Side-chain substitutions in a minibinder against a HIRAN domain protein

The binder covered a mostly hydrophobic surface on a HIRAN domain-containing protein from unclassified Candidatus Arthromitus. Strands and a proline-bearing loop formed one part of that surface and the helical C-terminal region formed another, with acidic side chains alongside the nonpolar ones. All structures and binding effects described here were computed, not measured.

Target sequence: MHDIYTAIIQTGFNKSKRILNLGEEVILLKEPENNYDSEAISCVVPSVGKIGYVINNFRTLPIGCFSAGRIYDMFKVGIFAETKFIVNNISILKLNLESRNILNDIYKSSFSNLF

Starting binder, 69 residues: MSAEELFEEALERAREKYYVFYDIILRIYRKYRGEESVRELLREALEAESAYEFAKILVRLMRRVKEIS

Predicted complex (target, then binder):
């Protein structure tokens, strides 16, 4: 199995700047109720919350990265990823494919508050 | 410092490190703190060194809570 890289774009104002560091873990979490993109995948930093989205636009997607649409079917609810490169408001992440099922149990529970 | 005070400090640190999971941990703590097996899993989760490791322990904790309830 080959490594899967994707990219996120940070959204929002200056107060969310400089949240990610190299090697930092994030959660990529499906947003099926997103009115603008049915393939929307949010990027959630465990210590802060949502900071942006996985890129699903051919024009902005870095070379060598999978779009949100291409990784959508690789997990059901969400997946962990590791920050490998940061360029301005775009970060390149390596998917932790081992983690593709862990959030299913959390999402289905009455104790889940990720959503 | 008492064992309860140390645990409360760990909960506050979890609020800073694992904000997205904090409400789940707090609800479990408040309702199931009397169960020894739950307290042990909570302590293990609060000592996790990554969010993925925390999530794995959280799944075990939620399964234990289902067994009790």
């Amino acid at each position: 199995m080959h490594d899967i890289y994707t990219a996120i774009i940070q959204t929002g104002f200056n107060k969310s700047k400089r949240i990610l560091n190299l090697g930092e873990e994030v959660i990529l979490l499906k947003e099926p109720e997103n009115n603008y993109d049915s393939e929307a995948i949010s990027c959630v930093v465990p210590s802060v919350g949502k900071i942006g989205y996985v890129i699903n636009n051919f024009r902005t997607l870095p070379i060598g990265c999978f779009s949100a649409g291409r990784i959508y079917d690789m997990f059901k609810v969400g997946i962990f990823a590791e920050t490998k490169f940061i360029v301005n408001n775009i970060s390149i992440l390596k998917l932790n494919l081992e983690s593709r099922n862990i959030l299913n149990d959390i999402y289905k529970s009455s104790f889940s508050n990720l959503f | 410092m008492s064992a309860e005070e140390l645990f409360e400090e760990a909960l506050e640190r979890a609020r800073e490190k694992y904000y997205v999971f904090y409400d789940i941990i707090l609800r479990i703590y408040r309702k199931y703190r009397g169960e020894e097996s739950v307290r042990e899993l909570l302590r293990e989760a609060l000592e996790a060194e990554s969010a993925y490791e925390f999530a794995k322990i959280l799944v075990r904790l939620m399964r234990r809570v289902k067994e009790i309830s």

The binder mainly used two helices. In and around helix 2, K17, Y19 and V20 made backbone hydrogen bonds to the target loop at P46 and S47, while F21 lay against target I27 and L103. In helix 4, the backbones of A51 and Y52 bonded to target E25, Y52 and A55 covered target F80, and L58, V59 and M62 gathered around target I106. Binder R63 formed a salt bridge with target D105. Every substitution below was in the binder, and each mutant was compared with the parent, meaning the best design at that point.

R27N+Y52D+L58R seemed to hurt predicted binding badly. In the parent, Y52 had rested on target F80, S99 and I102, L58 had met target I106, and R27 had only grazed target F111. The mutant could not be placed reliably, so its contacts were unknown. Putting two charges against largely nonpolar surface was a plausible cause, though no substitution was tested alone.

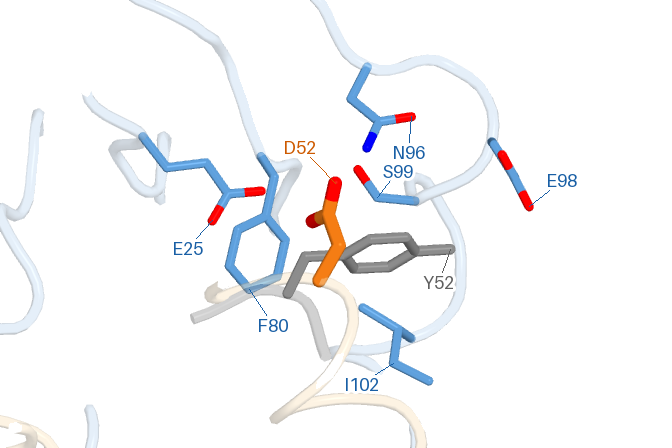
Y52D laid onto the parent's pose near target E25, F80, S99 and I102, with the old side chain gray, the new one orange and target residues blue. Here and below, any dashes link polar atoms that lie close in one sampled model; the discussion ignores those that don't recur across predictions.

With V20S+R63K, the prediction was that binding would be severely compromised. Serine kept the backbone bond to target P46 but lost valine's packing against target V44 and P46. Lysine did not maintain the salt bridge to target D105, and a new contact between binder M62 and target F111 evidently did not compensate. A small polar side chain was probably a poor cover for the valine and proline.

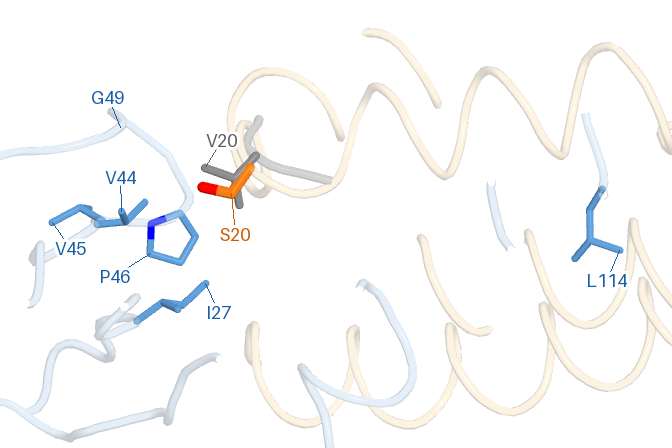
V20S beside target I27, V44 and P46.

The computed call for F21M was that binding went down. The helix 2 ring had fitted against target I27 and L103, whereas methionine found no lasting partner. The bond from binder K17 to target S47 and the salt bridge from R63 disappeared too. Since methionine is also hydrophobic, this single change suggested that the site favored the bulk and rigid shape of phenylalanine.

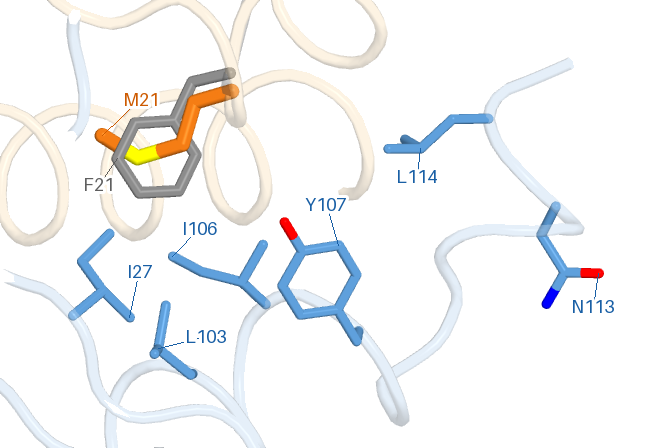
F21M among target I27, L103, I106 and Y107.

F21R+I24F appeared to do great harm to modelled binding. These helix 2 residues had supplied nonpolar contacts, F21 to target I27 and L103 and I24 to target F111, and no dependable complex emerged after the change. Burying arginine's charge would probably be costly, although crowding by the new ring at 24 could have contributed.

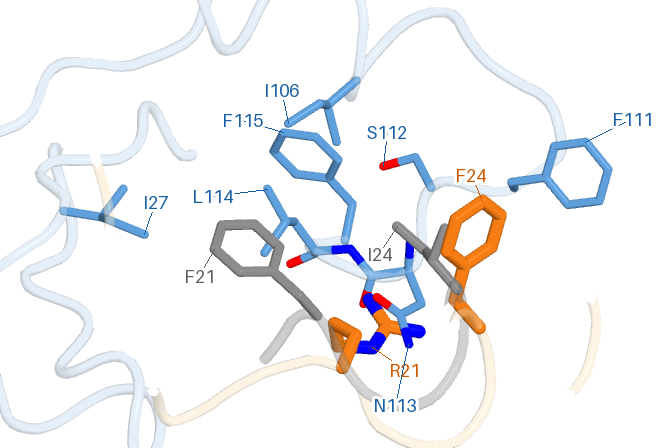
F21R+I24F laid onto the parent's pose near target I27, I106, F111 and L114.

Had F21A+V59R been made, binding would be expected to suffer heavily. On helix 4, R59 gained a salt bridge to target D105 and kept touching I102, but gave up I106. Alanine at 21 reached neither of the ring's former partners, and binder K17 and Y19 lost their backbone bonds to the target loop. The added charge pair apparently could not repay those losses.

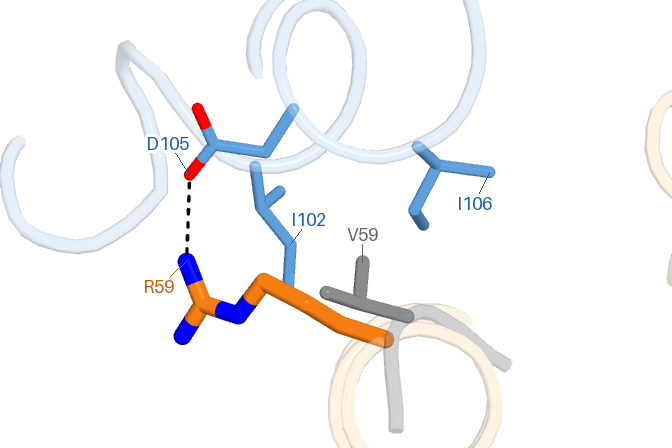
V59R next to target I102, D105 and I106.

For F21Y+D23I+L58M, predicted binding was sharply down. D23 had had no stable target contact, while F21 and L58 had sat against the target's aliphatic side chains. With no trustworthy pose, the new contacts could not explain the result. One possibility was that tyrosine's hydroxyl lacked a partner near target I27 and L103, but either of the other changes might have mattered.

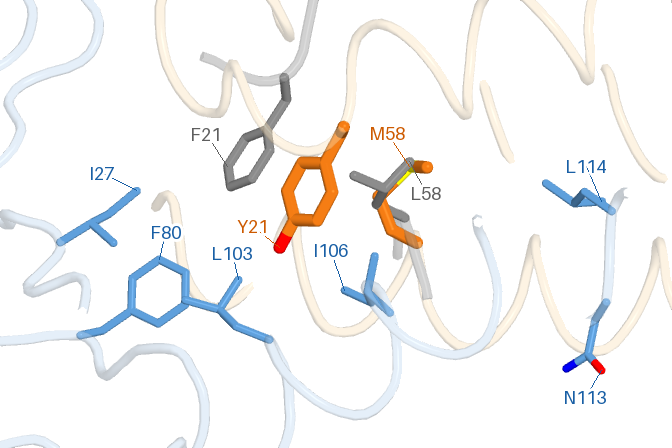
F21Y and L58M near target I27, F80, L103 and I106.

R27E+M62E seemed to matter little for predicted binding. Position 27 lost its faint contact with target F111. At 62, methionine's packing on target I106 and S109 gave way to a glutamate that only brushed D105 and I106, and binder R63 lost its salt bridge. These contacts therefore looked dispensable in this setting. The starting design remained the parent.

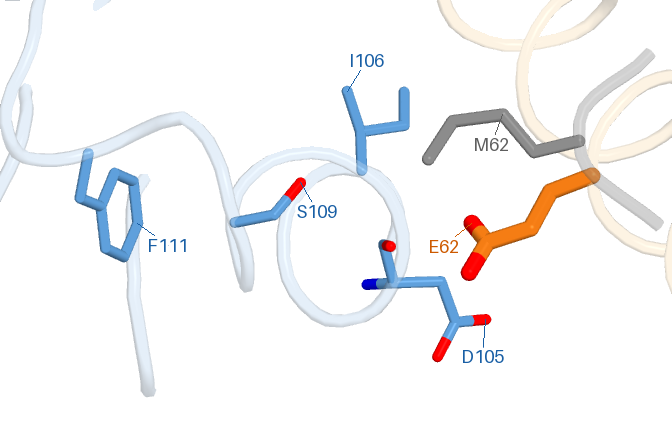
M62E beside target D105, I106, S109 and F111.

With A51N+M62Y, binding was expected to be badly compromised. At the start of helix 4, asparagine kept alanine's contacts and added a hydrogen bond to the backbone of target E25. Tyrosine, however, lay on target D105 instead of I106 and S109. The binder shifted, bringing V20 to target F115 and F21 to target F111 while taking L58 off target I106. Either larger side chain might have unseated the helix.

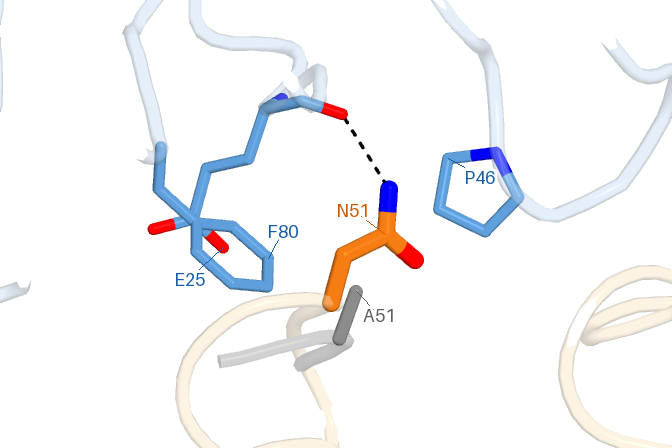
A51N beside target E25, P46 and F80.

The call for F21I+Y32F+R63Y was a steep fall in predicted binding. The mutant lacked both the ring that had met target I27 and L103 and the charge that had paired with target D105, while Y32 had made no steady contact. No reliable pose was found. Given the earlier F21M result, branched isoleucine at 21 was a reasonable but unproven suspect.

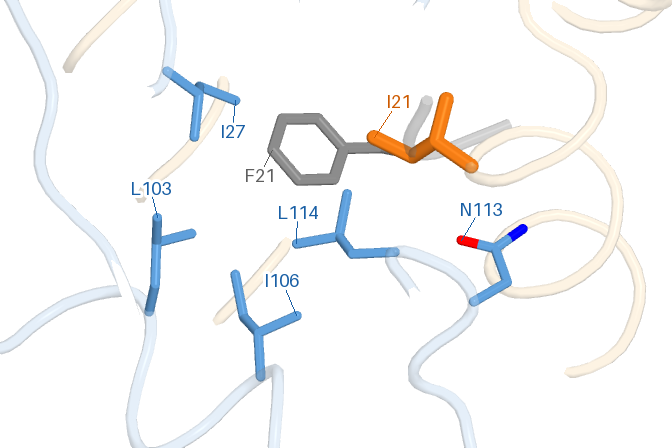
F21I laid onto the parent's pose near target I27, L103 and I106.

Y52L+R63K+V65A, all in helix 4, seemed to help predicted binding, and this mutant became the parent. Leucine preserved the backbone bond to target E25 and the packing on F80 and S99, although both it and binder V59 were now off target I102. K63 made no salt bridge, and position 65 had no steady contact before or after. These losses did not explain the gain. They did suggest that the D105 salt bridge was optional, and that V20S had been the main problem in V20S+R63K.

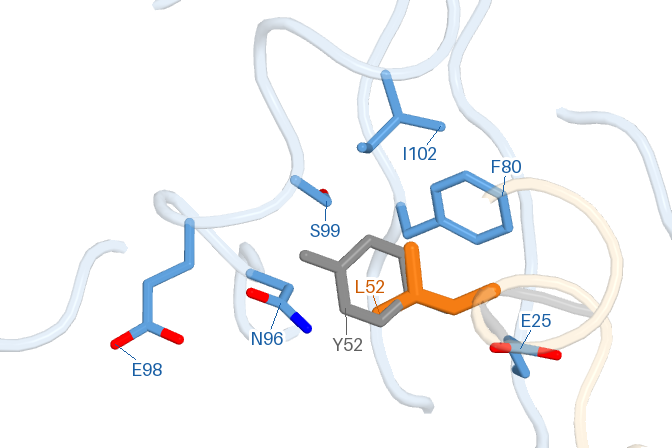
Y52L near target E25, F80, S99 and I102.

Adding Y18F+L52F+A55R to that parent was predicted to compromise binding. R55 formed a salt bridge with target E25 and reached I102 as well as F80, but F52 left F80 and S99 for E25. In the binder loop, F18 settled against target P46. The pose moved, with binder V20 reaching target L29 and R27 reaching S110 and F111, while K17 and Y19 lost their backbone bonds to the target loop. Extra bulk over F80 may have displaced the binder.

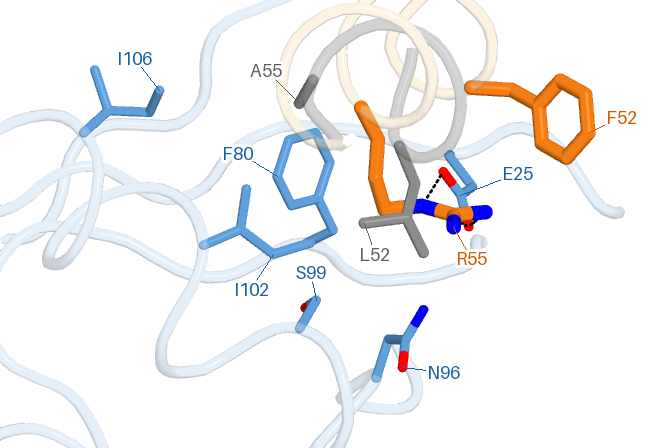
A55R and L52F near target E25, F80, S99 and I102.

For Y18F alone, computed binding was up, and the substitution was carried forward. With or without its hydroxyl, the loop residue only skimmed target P46 and S47, so direct contacts offered little explanation. Binder F21 picked up packing on target I27 relative to the parent, perhaps through a subtle adjustment of helix 2. The result pointed to L52F, A55R or both as the trouble in the preceding mutant.

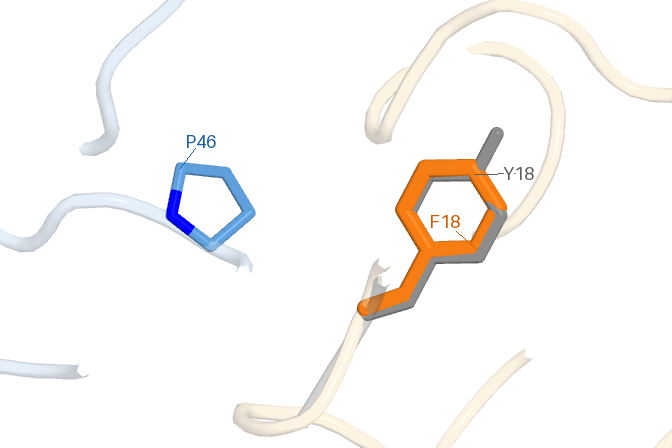
Y18F beside target P46.

V20R+M62K looked very damaging to predicted binding. V20 had covered target V44 and P46, M62 had touched target I106, and the mutant gave no credible bound arrangement. Position 62 had already tolerated a charge, albeit the opposite one, so arginine on the nonpolar patch at 20 seemed the likelier cause.

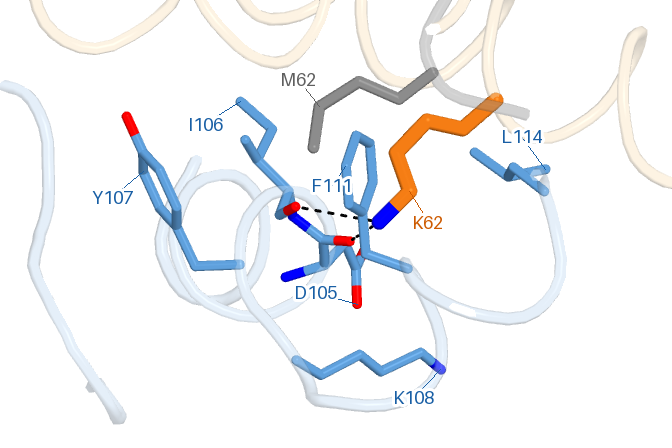
M62K near target D105, I106, K108 and F111.

With Y32F+M62L, binding was expected to improve, and both substitutions joined the parent. Leucine held on to target I106 and also reached F111, while position 32 on helix 2 stayed in only glancing contact with target L114. Binder I24 exchanged target Y107 for F115, and L52 lost target S99. Better nonpolar packing against the target's C-terminal region was a plausible reason, but the two substitutions were not separated.

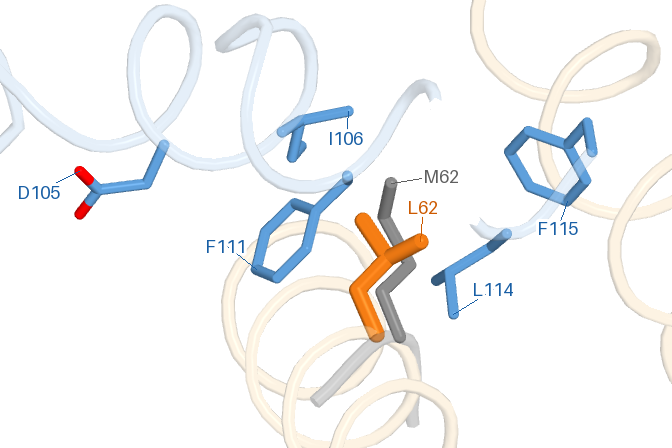
M62L among target I106, F111, L114 and F115.

The call for S50R was that predicted binding stayed flat, so the parent was kept. In the loop before helix 4, serine had scarcely reached target E25. Arginine lay against it without forming a salt bridge, and binder L52 regained target S99. Merely bringing opposite charges together apparently earned little here.

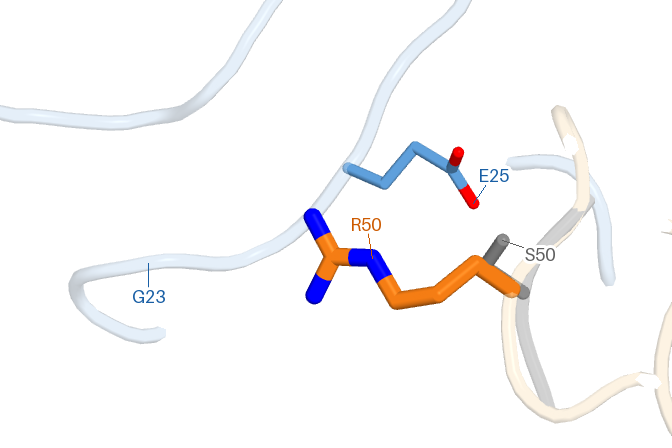
S50R beside target G23 and E25.

A55L seemed to hurt modelled binding severely. Alanine had touched only target F80, whereas leucine also reached I102, L103 and I106. The binder shifted, and although L52 gained target S99 and V59 gained I102, helix 2 lost ground: F21 came off target L103, and I24 and R27 came off F115. The larger side chain probably acted as a wedge, adding local contacts at the expense of the overall fit.

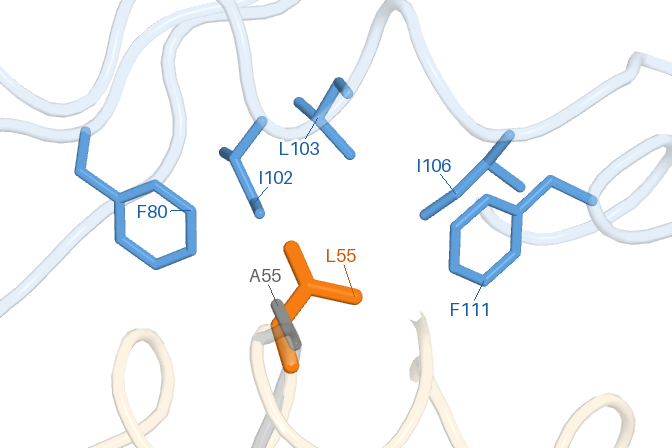
A55L among target F80, I102, L103 and I106.

The best design overall carried Y18F+Y32F+Y52L+M62L+R63K+V65A. It was predicted to bind far better than the start, with a confidently modelled interface.

Final binder sequence: MSAEELFEEALERAREKFYVFYDIILRIYRKFRGEESVRELLREALEAESALEFAKILVRLLKRAKEIS

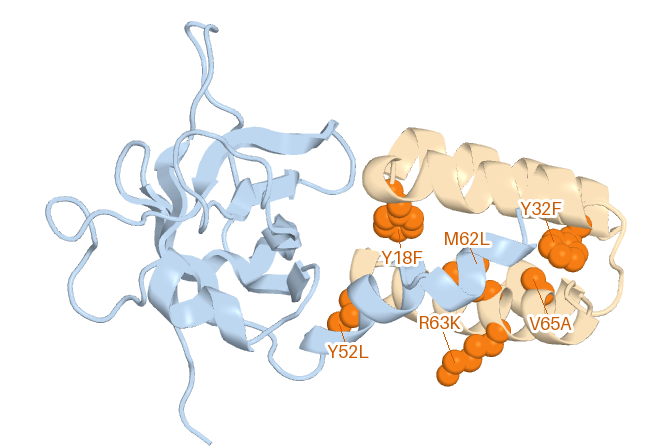
The whole final complex, with the target pale blue, the binder pale orange and side chains that differ from the start shown as orange spheres.

The predictions favored a closely fitted nonpolar face, held by backbone hydrogen bonds from binder Y19 and V20 to target P46 and from A51 and L52 to target E25. On helix 2, they favored a compact hydrophobic residue at 20 and phenylalanine at 21, against target I27, L103 and I106, with phenylalanine also preferred at loop position 18. On helix 4, they favored alanine at 55 over target F80, and the best design had alanine at 51, leucine at 52 and aliphatic residues at 58, 59 and 62 around target I106. It also covered the target's C-terminal end, with binder I24, R27 and I28 on F115, L62, K63 and K66 on F111, and A65 on L114.

The changes to avoid were replacing F21, enlarging A55 and, on the less direct evidence of combined substitutions, putting polar or charged residues at 20 or charges at 52 and 58. Extra salt bridges and hydrogen bonds did not rescue predicted binding when the fit of the two helices was disturbed.